Side-chain substitutions in a minibinder directed against GrpE

A phenylalanine, set among leucines and isoleucines on a helical surface edged with charged residues, marked the site studied here. The target was Protein GrpE from Candidatus Woykebacteria, possibly a single domain of it, and the binder was a helical miniprotein of 90 residues. All structures and outcomes below are computed predictions of binding, and none came from an assay.

Target sequence: MALRVSKNKEKIQGLEHQLKRALADYANLQKRIESERERIVTLGEATVITKLLPVFDTLESLKKLANEESCLNILKGLELSLEQFKKILKEEGVEEIETAGHFDPQVHEAVEIVEGQVDNKIVELVEKGFRIGERILRPARVKVTKKQMEPLHTPN

Starting binder sequence: SVEEVERRFARKFEEAAKKALEEMRERGFSPEKVDEWERKIEELAKSGLLEAVLAALAVLIMGGAYAKGIPPEEAERILDEAFELIERSR

The two are predicted to dock like this:
């Protein structure tokens, strides 16, 4: 009687351990399925949006040219087109990479270094960067500062 | 799929273009020209994403330029030429 009860108690404890392990495995599988689903959706959107970014850049270049040439009627049209383009991107979860502050090599690309009062401060945005969720579609291209340049050691 | 995402974006640009065309009609553009451009946008959006984007941008740009005083006959001519170029590029 006592030996049979002890054996059943050990069997129940074994089953409880197996159940807890199965529940943990199920929870981990659910996490992986959700992450993979998000990755697949993001990849498809990233592909499409990356094809559109050259058009966006062209519109910004045309806006800059229209402003420099004082073509005010065309400038207004370009402004409206860029606003609609930005609205569509925002509705799809695309965000512009922030460039106010310090250089971050994970999201920025330094294309020029200029003399400044502090190291690695962003002073100019050259080309807008974009991300969707955690995926960087392209880095923001920026000019950054360097505090201590050596003017007397200029090469040549 | 990439194709489904492309169709979704093409519809968004098509809708933006149609809204801009309706504003142009309200401002006194020829109703016949607006109807013609709307049909062309619908066809171009079925052709692909870039065709839809280019057509929508042409409409948005010329609608804005008209609001700033470009003559309406010049805006119509430029739009007709833009649509022809986009159609040939398919």
């Amino acid at each position: 009687m006592a030996l049979r009860v002890s054996k059943n108690k050990e069997k129940i404890q074994g089953l409880e351990h197996q159940l807890k392990r199965a529940l943990a495995d199920y929870a981990n599988l659910q996490k992986r399925i959700e992450s993979e689903r998000e990755r697949i959706v993001t990849l498809g959107e990233a592909t499409v949006i990356t094809k559109l970014l050259p058009v966006f850049d062209t519109l910004e270049s045309l806006k800059k040219l229209a402003n420099e040439e004082s073509c005010l009627n065309i400038l207004k049209g370009l402004e409206l087109s860029l606003e609609q383009f930005k609205k569509i991107l925002k509705e799809e979860g695309v965000e512009e990479i922030e460039t106010a502050g310090h250089f971050d090599p994970q999201v920025h690309e330094a294309v020029e270094i200029v003399e400044g009062q502090v190291d690695n401060k962003i002073v100019e945005l050259v080309e807008k960067g974009f991300r969707i969720g955690e995926r960087i579609l392209r880095p923001a291209r920026v000019k950054v500062t360097k505090k201590q340049m050596e003017p007397l050691h200029t090469p040549n | 799929s990439v194709e489904e995402v492309e169709r979704r974006f093409a519809r968004k640009f098509e809708e933006a273009a149609k809204k801009a065309l309706e504003e142009m009609r309200e401002r006194g553009f020829s109703p016949e020209k607006v109807d013609e451009w709307e049909r062309k946008i619908e066809e171009l959006a079925k052709s692909g994403l870039l065709e839809a984007v280019l057509a929508a941008l042409a409409v948005l740009i010329m609608g804005g330029a008209y609001a700033k005083g470009i003559p309406p006959e010049e805006a119509e001519r430029i739009l007709d030429e833009a649509f022809e170029l986009i159609e040939r590029s398919r």

The starting binder met the target through its first and third helices. Helix 1 laid F9 and F13 against a hydrophobic patch that included target L52, F85 and I88, while its R8 and K12 paired with nearby glutamates. Helix 3 extended the interface to target L59 and the stretch from N73 to Q84. Each variant was compared with the parent, meaning the best design up to that point. Substitutions always refer to the binder.

L50V shortened a helix 3 leucine that only grazed target V55. The variant was level with the parent by the score and was not retained. The valine made no persistent contact with the target, which suggested that the original touch had contributed little.

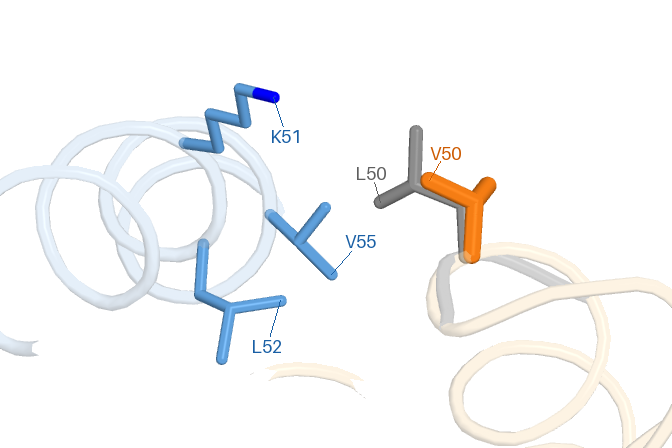
Binder L50V beside target K51, L52 and V55, with the old side chain in gray, the new one in orange and target residues in blue. Throughout, dashed lines are the polar contacts of just the one model drawn; the text counts only contacts that most of the models share.

K12F+F13V+K68L altered both contact helices. Binder K12 had rested on target I88 and E92 and formed salt bridges with E91 and E92, F13 had lain against target F85 and I88, and K68 had touched target N73 and K76. By the score, this variant was far inferior, and no reliable bound arrangement was predicted. Phenylalanine cannot pair with carboxylates, and valine reaches less far than an aromatic ring, so both ionic and hydrophobic contacts may have suffered. The share of each substitution remained unknown.

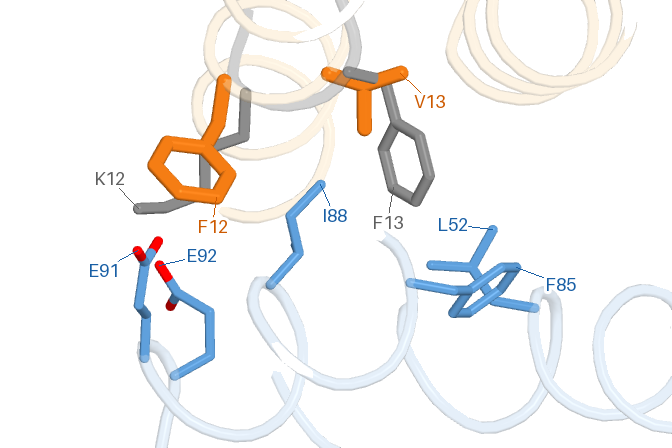
Binder K12F and F13V, with the variant laid onto the parent's pose, near target L52, F85, I88, E91 and E92.

In V2G+A16K+L60F, the original valine had contacted target T47, the alanine target Q84, and the leucine target S81 and Q84. The combination proved far inferior by the score, and its placement on the target was uncertain. Because binder positions 16 and 60 both faced target Q84, enlarging them together may have crowded the interface. Glycine could also have loosened the start of helix 1.

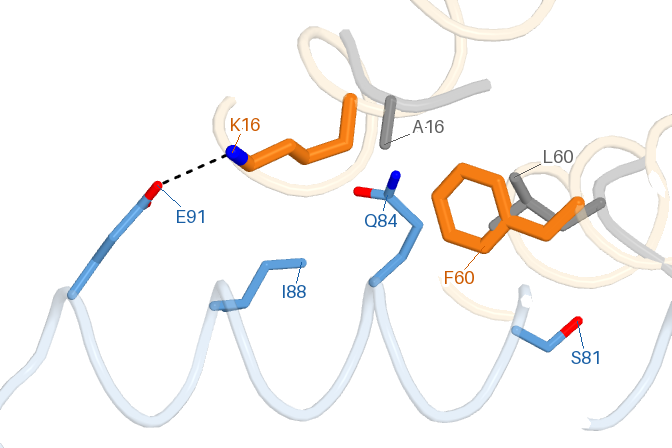
Binder L60F and A16K with target S81, Q84, I88 and E91.

R8K replaced a helix 1 arginine that formed salt bridges with target E45 and E92. The score did not separate variant from parent, and the arginine stayed. Lysine kept both salt bridges, although binder F9 lost its contact with target L52. Either positively charged side chain appeared to suit this acidic edge of the site.

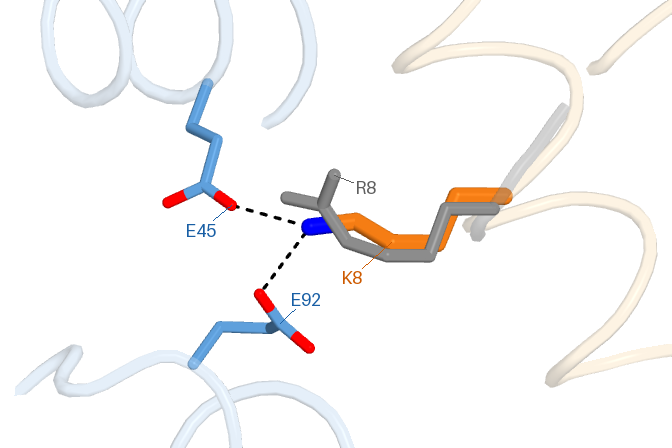
Binder R8K with target E45 and E92.

V2Q+V5H+F9Y made the early turns of helix 1 more polar. Binder V2 had touched target T47, V5 had sat against target E45 and V48, and F9 had been surrounded by target V48, I49, L52, I88 and E92. The result was far inferior to the parent by the score. Without a dependable model of the complex, new contacts could not be assigned. Placing a tyrosine hydroxyl and a histidine ring against largely nonpolar surface was a plausible cost, though neither was tested alone.

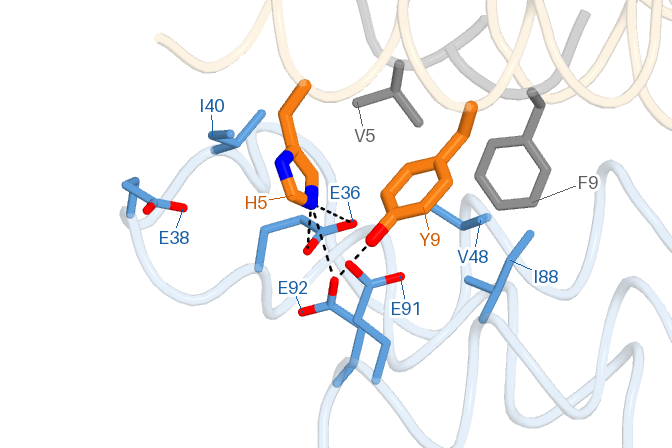
Binder F9Y and V5H with target E36, E38, I40, V48, I88, E91 and E92.

F9D+F13E+I61L exchanged the two phenylalanines on the target's hydrophobic patch for acids. It also changed binder I61, which had fitted against target G77 and L78 and shared a backbone hydrogen bond with target S81. This variant scored as far inferior and yielded no trustworthy binding geometry. Carboxylates are costly to bury, and these would also have lain near target E92, so they were likelier causes than the conservative isoleucine-to-leucine change.

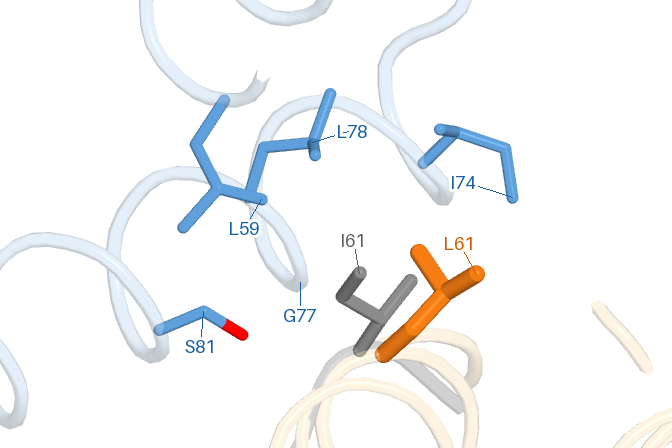
Binder I61L, with the variant laid onto the parent's pose, near target L59, I74, G77, L78 and S81.

I70F lay in the loop after helix 3, where the isoleucine had only brushed target N73. The variant was superior by the score and became the parent. The phenylalanine settled against both target N73 and I74. Its longer, flat side chain probably covered surface that isoleucine could not reach, extending the nonpolar contact at this end of the site.

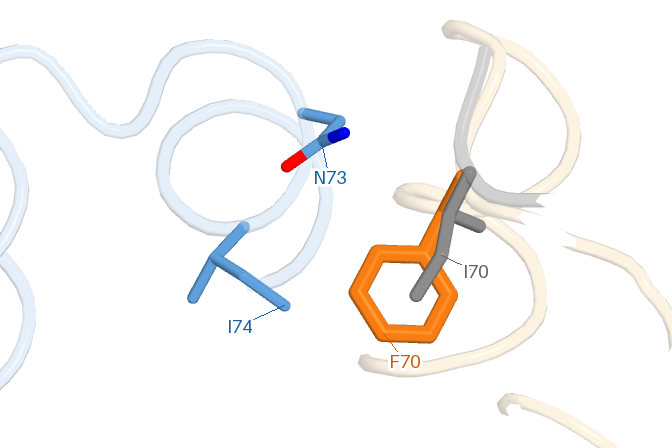
Binder I70F with target N73 and I74.

E14V changed a helix 1 glutamate that had no lasting contact with the target. By the score it was inferior to the new parent, and it was dropped. The valine made no such contact either, so the interface offered no explanation. Valine favors helices less than glutamate does, and it may have unsettled the helix next to binder F13.

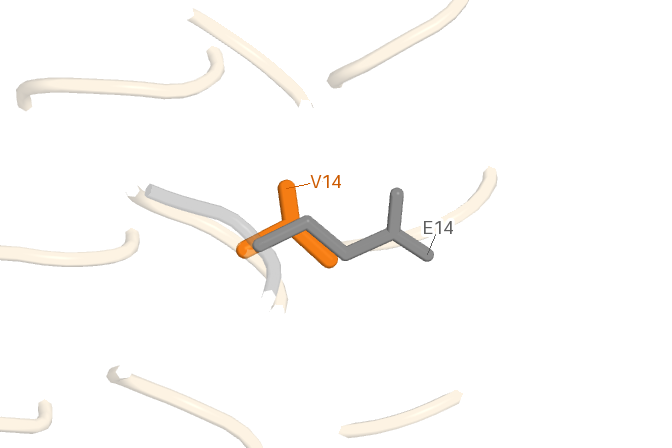
Binder E14V, with no target residue close enough to be drawn.

F9M+F13L+A65V put aliphatic side chains in place of the two rings that covered target V48, I49, L52, F85 and I88. It also enlarged a helix 3 alanine that had lain against target N73 and I74. The score placed this variant far below the parent, and no convincing complex emerged. Greasiness alone may have been insufficient at positions 9 and 13, with the bulk and rigidity of the rings also mattering. Alternatively, the branched valine may not have fitted where alanine had.

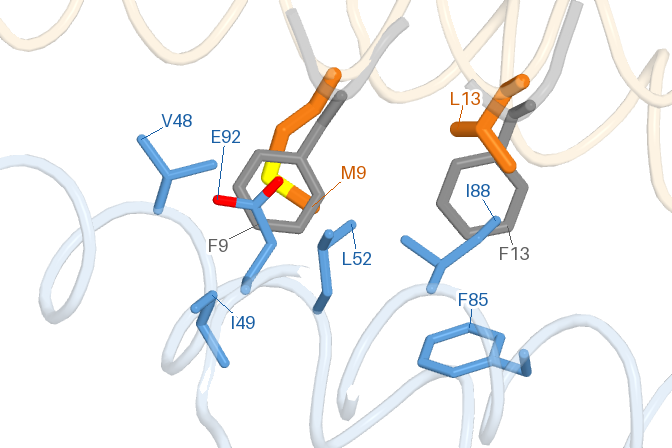
Binder F9M and F13L with target V48, I49, L52, F85, I88 and E92.

A45S+K68H+L85E included one interface residue, binder K68, which had touched target N73 and K76. Binder A45 in helix 2 and L85 in helix 4 had made no steady contact. This combination was superior by the score, and all three substitutions passed into the parent. The histidine touched only target K76, the serine and glutamate stayed clear of the target, and binder I61 lost its backbone hydrogen bond to target S81. The contacts thus did not explain the gain. A mostly neutral histidine might have eased repulsion from target K76, but effects of the other two on the binder's own fold were also possible.

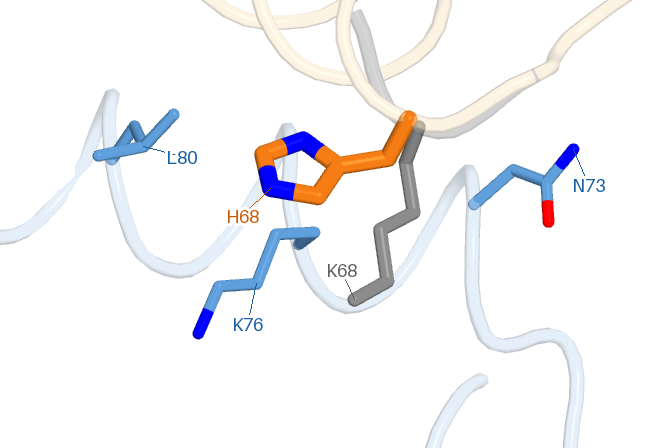
Binder K68H, with the old binder laid onto the new pose, near target N73, K76 and L80.

In K12R+I61N+E87K, the lysine had contacted target I88 and paired with target E91 and E92, the isoleucine had covered target G77 and L78, and the helix 4 glutamate had not engaged the target. The variant was far inferior by the score. Arginine preserved the contacts of the lysine, and binder K87 remained off the interface. Asparagine still touched target G77 and L78 and added hydrogen bonds to target S81 and the backbone of L78, while binder A65 lost contact with target I74. The new bonds may not have repaid the cost of burying an amide in place of a hydrocarbon. I61N was therefore the leading suspect, although it was not isolated.

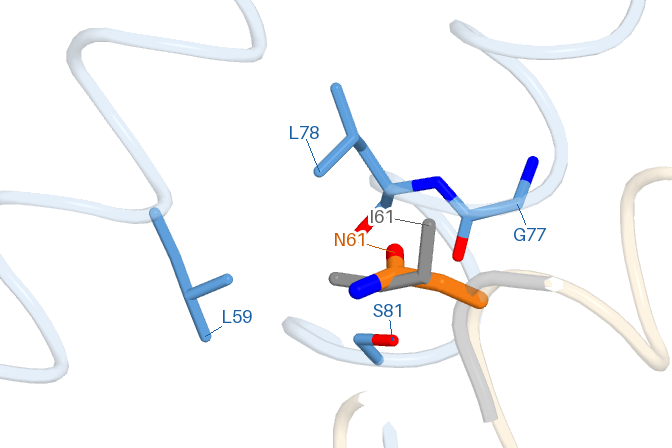
Binder I61N with target L59, G77, L78 and S81.

E81D shortened a helix 4 glutamate that made no stable contact with the target. Variant and parent were comparable by the score, so the parent was kept. The aspartate likewise made none, and an exchange that preserved charge outside the interface presumably changed little.

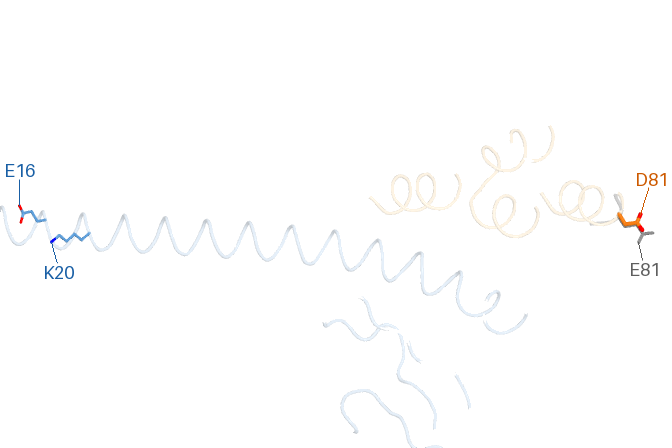
Binder E81D with target E16 and K20.

E51K reversed the charge of a helix 3 residue that had no sustained contact with the target. The outcome was essentially a tie by the score, and the substitution was not adopted. Lysine found no partner on the target, suggesting that the sign of the charge here was unimportant.

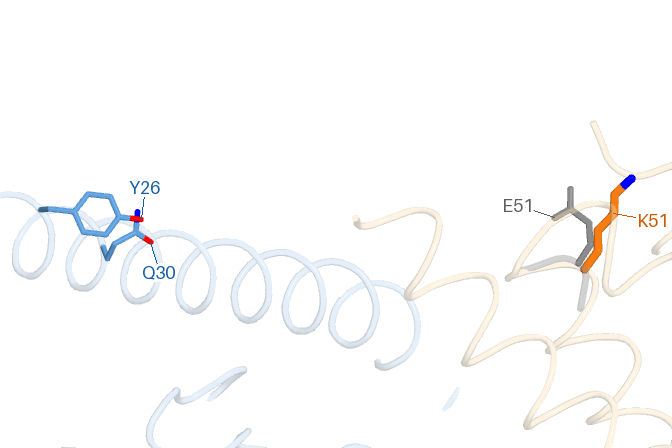
Binder E51K with target Y26 and Q30.

L57A trimmed a helix 3 leucine that, in the current parent, reached both target L59 and F85. The variant was inferior by the score, and the leucine was retained. Alanine still touched target L59 but no longer reached F85. Binder V53 gained a contact with target V55, apparently too little to make up for the lost packing between the two target helices.

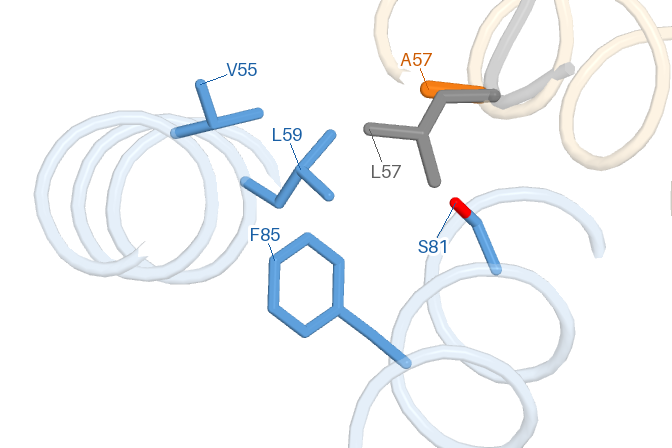
Binder L57A with target V55, L59, S81 and F85.

E51S placed a small, neutral side chain at the same non-contacting glutamate in helix 3. It was on a par with the parent by the score, and the parent stood. Serine also formed no steady target contact. Together with the lysine variant, this indicated a position tolerant of differing charge and size.

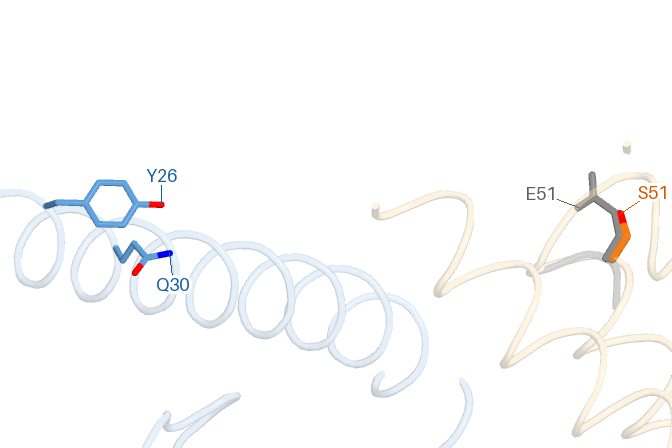
Binder E51S with target Y26 and Q30.

The best design overall carried A45S+K68H+I70F+L85E and was far superior to the starting binder by the score. Its interface was predicted with confidence and included a backbone hydrogen bond between binder G69 and target N73.

Final binder sequence: SVEEVERRFARKFEEAAKKALEEMRERGFSPEKVDEWERKIEELSKSGLLEAVLAALAVLIMGGAYAHGFPPEEAERILDEAFEEIERSR

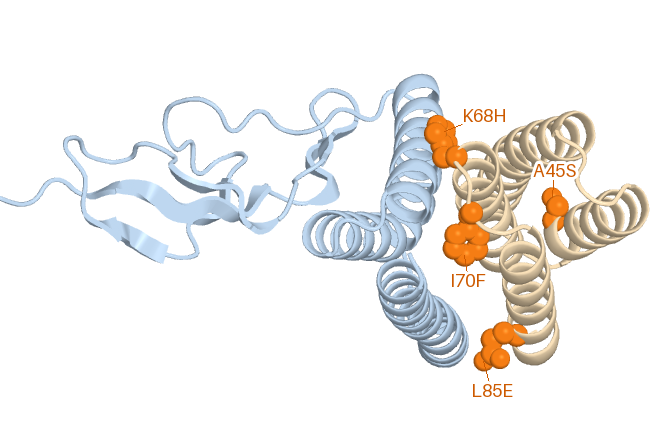
The whole final complex, with the target in pale blue, the binder in pale orange and the side chains that differ from the start as orange spheres.

The predictions favored a binder that covered the target's hydrophobic strip with closely fitting nonpolar side chains. Binder F9 and F13 occupied the patch formed by target V48, I49, L52, F85 and I88, and every variant that altered them was far inferior, though each carried other changes. Single substitutions gave firmer support to leucine over alanine at position 57, spanning target L59 and F85, and to phenylalanine over isoleucine at position 70, against target N73 and I74. The favored design also kept isoleucine at 61 over target G77 and L78, leucine at 60, and alanines at 16 and 65.

At the rim, the predictions favored positive charge at binder positions 8 and 12, facing target E45, E91 and E92, with arginine or lysine serving at 8. Histidine at 68, beside target K76, was supported only as part of a combination, while positions 50, 51 and 81 tolerated the changes tried. The modelled outcomes argued against polar or charged groups on the hydrophobic strip, even when they added hydrogen bonds, and against shrinking its large side chains. More tentatively, they discouraged extra bulk opposite target Q84 and valine at position 14 of the first helix.